Side-chain swaps in a minibinder against a GntR-type helix-turn-helix protein

The target, an HTH gntR-type domain-containing protein from the Terrabacteria group: MFDDRSPIYQQIADQIKAEILRGTLHADEQVMSTNQYAAFYRINPATAAKGFALLIEEGVLYKKRGIGMFVSQDARQRLRERRQELFYVEVVDAMVAEARMIGIPLGEIIDRLRRAEGEQPR

The starting design, an 80-residue minibinder: GPITFEEFLEGFEEVVPDEDDAEELAELIHAFYEETGSPEAFEELFDQIIEEFSDEFTEEEKAELKKLQKKFLEEIKAQQ

The site on the target was mostly helical, taking in Y9, T34, N35, P45, A46, T47, A49, K50, F52, A53, L54, I56 and E57. Strands supplied K63 and M69, and loops supplied N44, R65 and G66. All structures and effects on binding were computed, not measured. Every swap below was made in the binder.

1. The first mutant carried D21→L in helix 2. The old aspartate had no assignable contacts, because the starting design could not be placed reliably on the target. Checked in silico, the swap looked like a large upgrade and was kept. L21 rested against target A53, suggesting that a nonpolar side chain suited this surface better than a charge that is costly to take out of water.

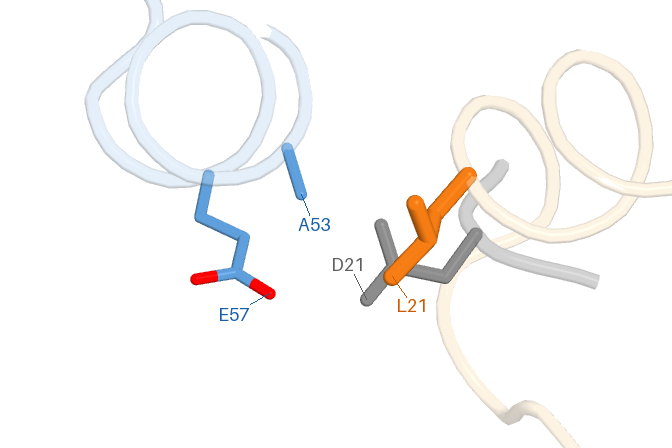
D21→L beside target A53 and E57, with the old side chain in gray, the new one in orange and target residues in blue. Here and below, any dashes link polar atoms that lie close in one sampled model; the discussion ignores those that don't recur across predictions.

2. D20→S shortened a helix 2 aspartate that lay against target K63 and hydrogen-bonded to its backbone. The change was predicted to hurt binding. Serine only grazed target I56, while binder L21 and E24 lost their contacts with target A53 and T34, respectively. It was probably too short to take over the aspartate's role.

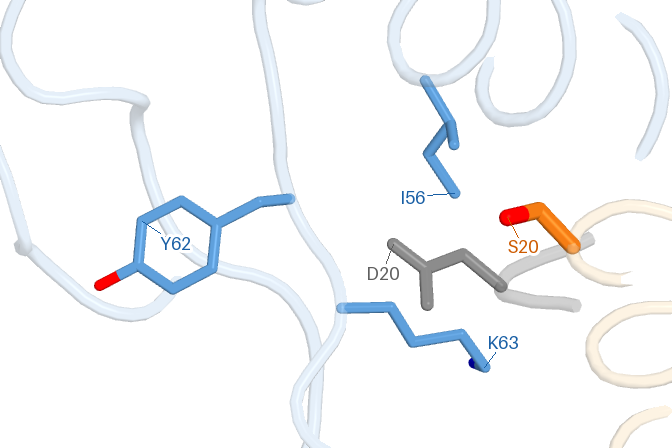
D20→S with target I56, Y62 and K63.

3. Consider E52→T in helix 3, where the glutamate lay across target A46, T47 and K50 and hydrogen-bonded to T47. The swap worsened predicted binding. Threonine still touched A46 and K50, with a backbone hydrogen bond to the latter, but lost T47. Contacts with target K63 and R65 also went elsewhere. The glutamate's reach seemed to matter.

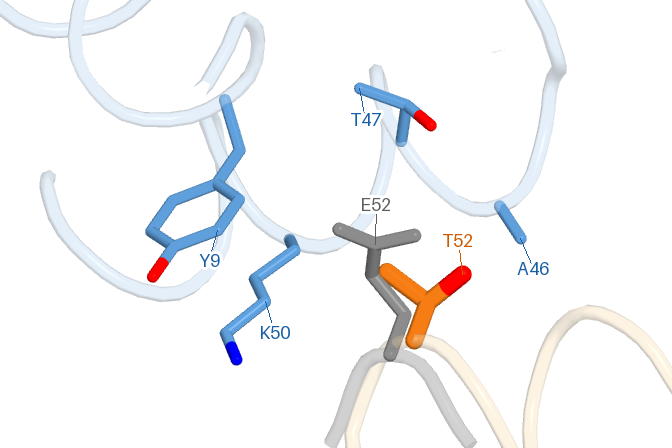
E52→T with target Y9, A46, T47 and K50.

4. A31→M enlarged a helix 2 alanine that just brushed target N35. The result was likely a poorer binder than the best design so far. Methionine made fuller contact with N35, but binder D20 and E24 lost their hydrogen bonds to the target backbone. The added bulk may have shifted the helix, buying a local contact at the expense of others.

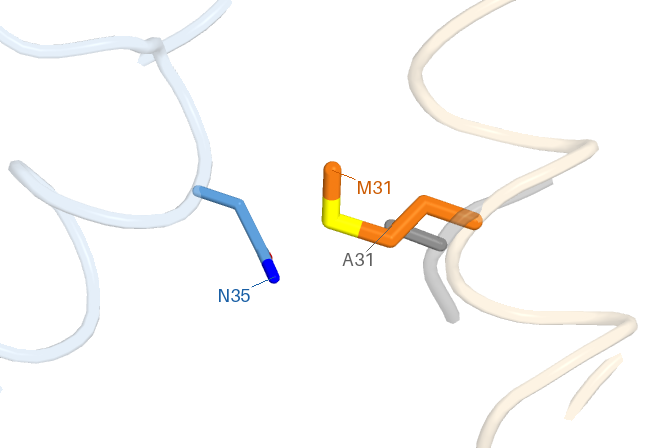
A31→M beside target N35.

5. E74→A removed a helix 4 glutamate that had no consistent partner on the target. In silico, it looked like a wash and was not kept. Alanine found no partner either, as one would expect of a position away from the interface.

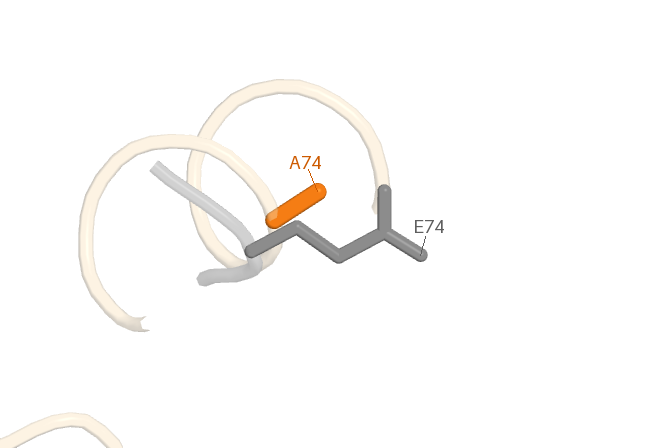
E74→A, with no target residue near enough to draw.

6. E27→Y put an aromatic ring in place of a helix 2 glutamate that formed a salt bridge with target K63. The change hurt predicted binding badly, and the mutant could not be placed with confidence. Tyrosine lacks the negative charge that paired with the lysine, and its bulk may have added to the trouble.

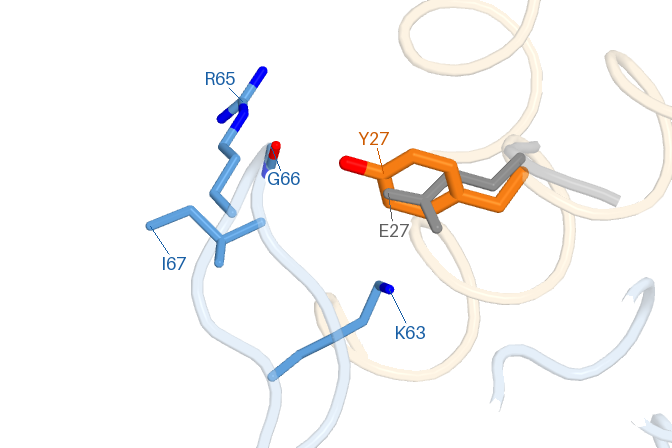
E27→Y overlaid on the earlier design's pose, with target K63, R65, G66 and I67.

7. Consider A31→M together with I49→Y. The alanine lightly touched target N35, and the helix 3 isoleucine sat against target A46. The pair greatly worsened predicted binding, leaving no dependable model of the complex. A31→M alone had done less harm, so the tyrosine probably added to the damage, perhaps by crowding A46.

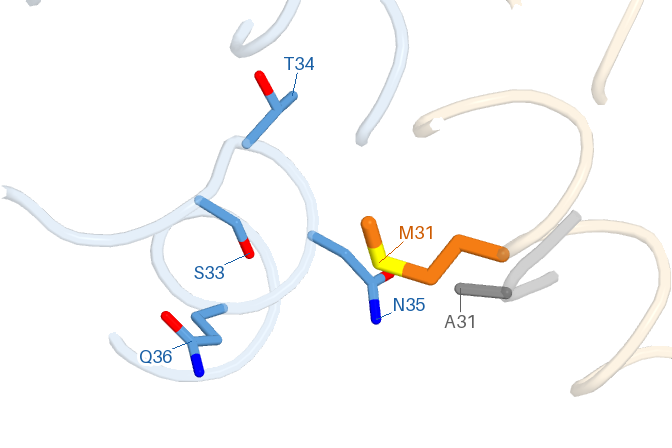
A31→M overlaid on the earlier design's pose, with target S33, T34, N35 and Q36.

8. D55→A removed a helix 3 aspartate that was salt-bridged to target K50. This mutant was expected to bind more poorly than the best design so far. Alanine made no lasting contact, and binder D20, L21 and E24 lost interactions over in helix 2. The charge pair may have helped seat the binder as a whole.

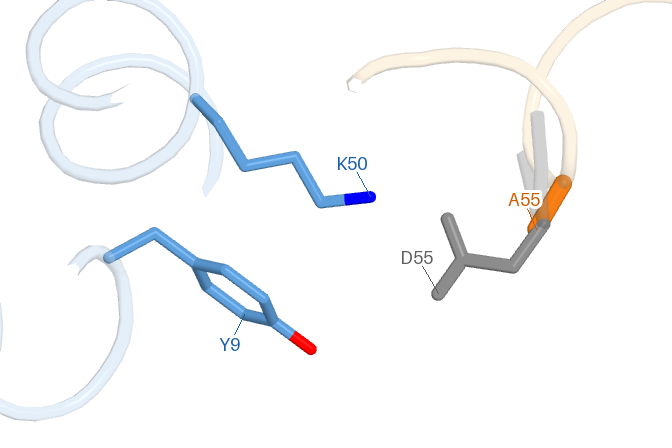
D55→A with target Y9 and K50.

9. L45→F replaced a helix 3 leucine that leaned on target P45. Checked computationally, it looked like a downgrade. Phenylalanine still met the proline, but binder E24 and L28 came away from target T34. Both side chains are nonpolar, so the ring's size or shape was the likely problem.

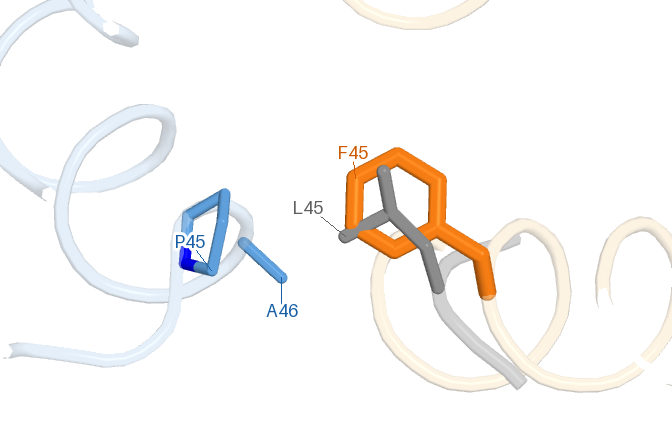
L45→F with target P45 and A46.

10. D20→A returned to the aspartate that touched target K63 and hydrogen-bonded to its backbone. The change hurt modelled binding. Alanine only skimmed target I56 and K63, and the other contacts held. As with serine, a small side chain apparently could not engage this stretch of the target well enough.

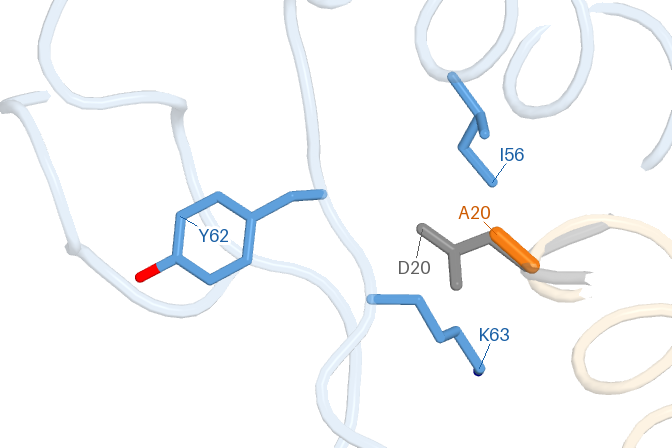
D20→A with target I56, Y62 and K63.

11. Consider E52→H, at the glutamate that spanned target A46, T47 and K50 and hydrogen-bonded to T47. Predicted binding fell sharply. No trustworthy placement remained for inspecting contacts, but a rigid, mostly neutral ring was plausibly a poor substitute for a long, flexible acid beside a lysine.

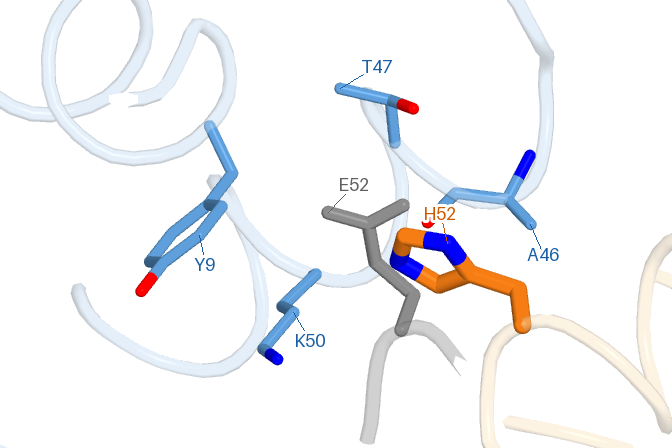
E52→H with target Y9, A46, T47 and K50.

12. E13→L and E52→D came together. E13, in helix 1, formed a salt bridge with target R65, while E52 met target A46, T47 and K50. In silico, the pair looked like a severe downgrade, with no reliable binding arrangement. Leucine cannot form a salt bridge, and aspartate keeps the charge with less reach. Either or both could have been responsible.

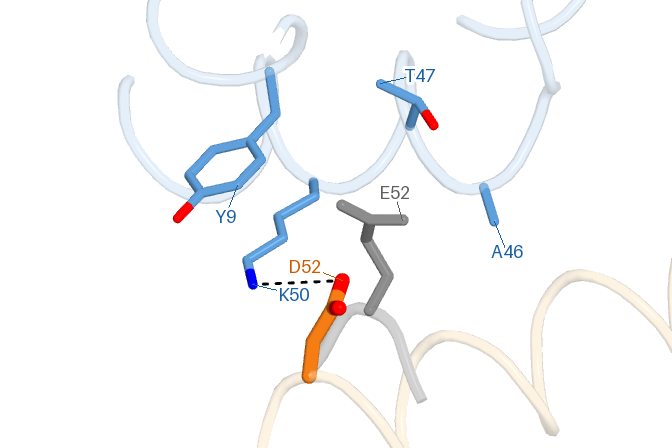
E52→D with target Y9, A46, T47 and K50.

13. L9→H and D20→L altered a helix 1 leucine that grazed target R65 and the aspartate bonded to the backbone of target K63. The combined change was predicted to hurt binding. H9 had no stable contact, and L20 only brushed target I56. Binder Q48 gained contact with target N44, but links to target A53, R65 and G66 were lost. The effects of the two swaps could not be separated.

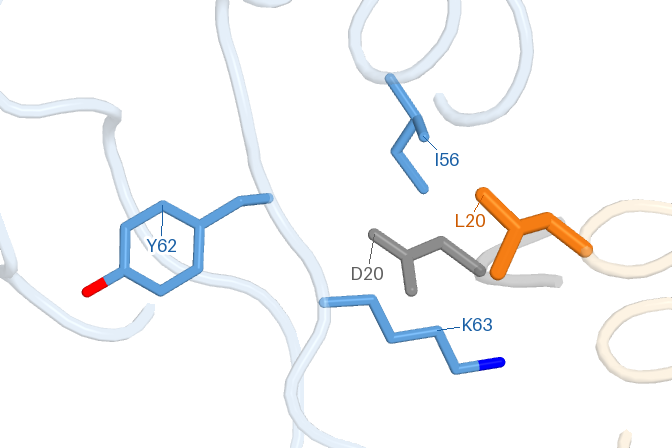
D20→L with target I56, Y62 and K63.

14. Consider L9→Q alone, at the leucine that lightly met target R65. It worsened computed binding. Glutamine touched R65 just as faintly, yet binder D20, L21 and E24 lost interactions. The local contacts did not explain this, though leucine may have helped support the binder's own fold.

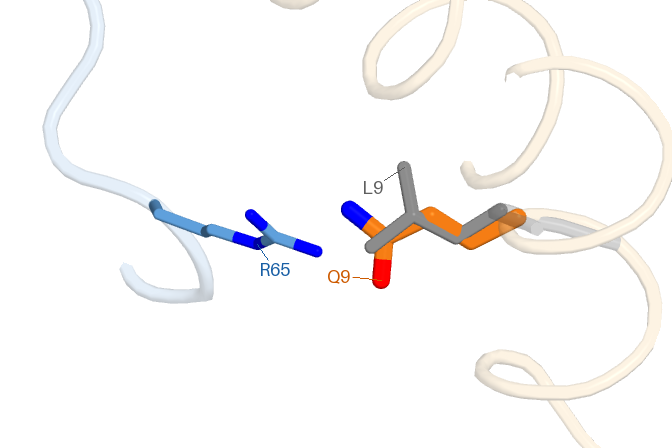
L9→Q beside target R65.

15. E56→L replaced a helix 3 glutamate that lay against target K50 and formed a salt bridge with it, but also sat near the like-charged target E57. The mutant was predicted to be on par with the best design so far and was not kept. Leucine touched target K50 and L54, and binder D20 reached target Y62. Nonpolar contact and relief from repulsion may have offset the lost bridge.

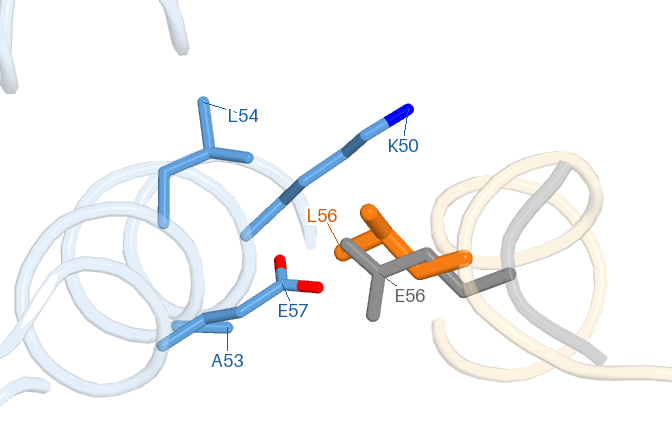
E56→L with target K50, A53, L54 and E57.

16. L28→V trimmed a helix 2 leucine that touched target T34, N35 and P45. Checked in silico, it looked like an upgrade, and it joined D21→L in the best design so far. V28 kept T34 and made a backbone hydrogen bond to N35, while binder E24 gained contact with target I56. The smaller residue may have let the helix settle differently. The gain came despite losing binder E13's salt bridge, D20's hydrogen bond and L21's contact with target A53, so none of these seemed indispensable.

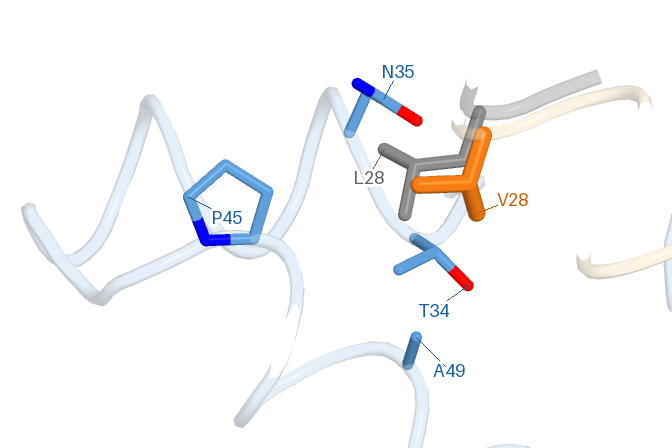
L28→V with target T34, N35, P45 and A49.

17. E24→L and A31→G were made together in helix 2. E24 hydrogen-bonded to target T34, touched target I56, K63 and M69, and formed a salt bridge with K63. A31 grazed target N35. The double change helped predicted binding, and both swaps were kept. L24 nestled against target A49 and F52, while G31 still only brushed N35. Binder E13 regained its bridge to target R65, and binder E27 added a backbone hydrogen bond to N35. Covering a nonpolar patch was a plausible reason, but neither swap was tested alone.

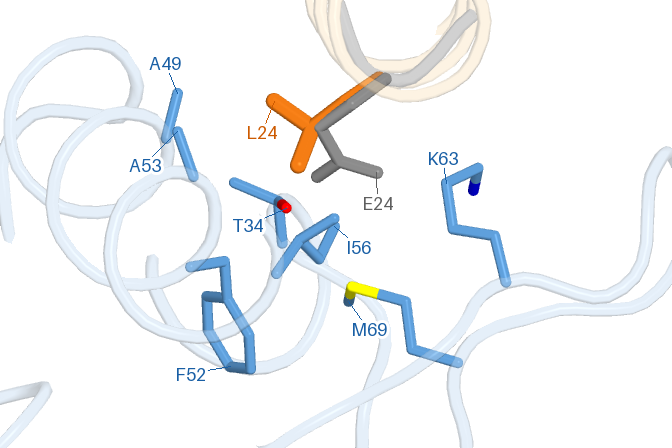
E24→L with target T34, A49, F52, A53, I56, K63 and M69.

18. Consider D20→N, at an aspartate that by now rested on target I56 and K63 without its earlier hydrogen bond. The swap left predicted binding about the same and was not kept. Asparagine held the same contacts. In this setting, size and polarity seemed to matter more than charge.

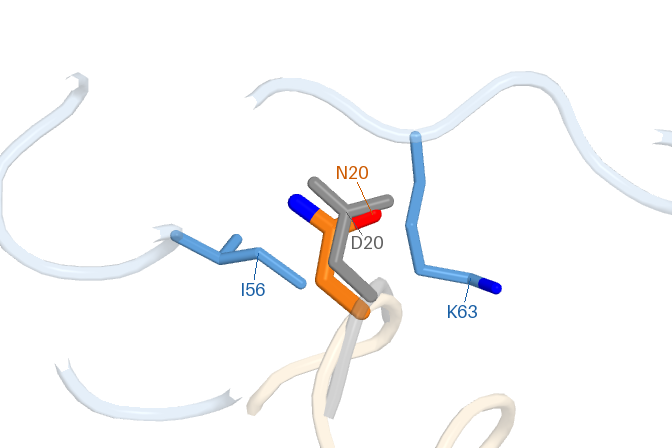
D20→N with target I56 and K63.

19. I49→W enlarged the helix 3 isoleucine that sat against target A46. The mutant was predicted to be a far poorer binder than the best design so far, and its position on the target was uncertain. As in the mutant with tyrosine here, there was probably too little room for a large ring.

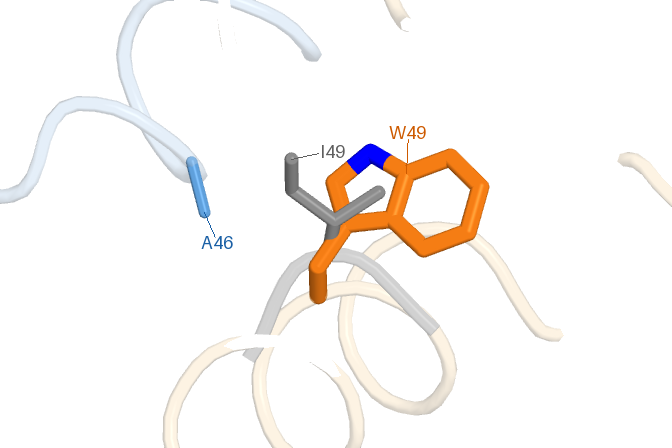
I49→W beside target A46.

The best design overall was mutant 17, carrying D21→L, E24→L, L28→V and A31→G. It was predicted to bind far better than the start, with a confidently modelled interface.

Its sequence: GPITFEEFLEGFEEVVPDEDLAELLAEVIHGFYEETGSPEAFEELFDQIIEEFSDEFTEEEKAELKKLQKKFLEEIKAQQ

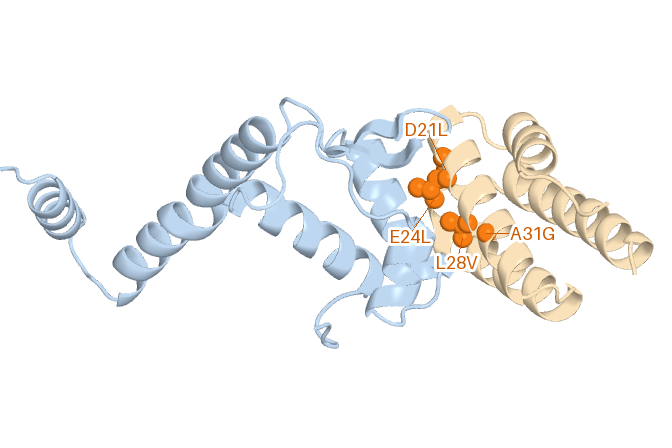
The whole final complex, with the target in pale blue, the binder in pale orange and side chains that differ from the start as orange spheres.

For this target, the predictions favored an interface carried by binder helices 2 and 3, with a nonpolar middle of modest-sized side chains. In helix 2, that meant valine at 28 against target T34, and leucine at 24 against target A49 and F52, the latter tested only alongside glycine at 31. Leucine was strongly preferred to aspartate at 21, although its direct contact did not persist in the final model. Binder L45 and I49 covered target P45 and A46. Binder F32 also met P45, and binder F53 met target A49, K50 and A53, but neither phenylalanine was varied.

Around that middle, the predictions favored acids facing the target's basic residues: binder E27 at target K63, binder D55 at target K50, and a full-length glutamate at 52 reaching target T47 and K50. Binder E13 paired with target R65, though its contribution was never isolated. Position 20 suited aspartate or asparagine, and position 9 did best as leucine, while 56 tolerated leucine and 74 alanine.

The swaps to avoid, by these predictions, were those that removed the acids at 27, 52 or 55, shrank the side chain at 20, or added bulk at 31, 45 or 49.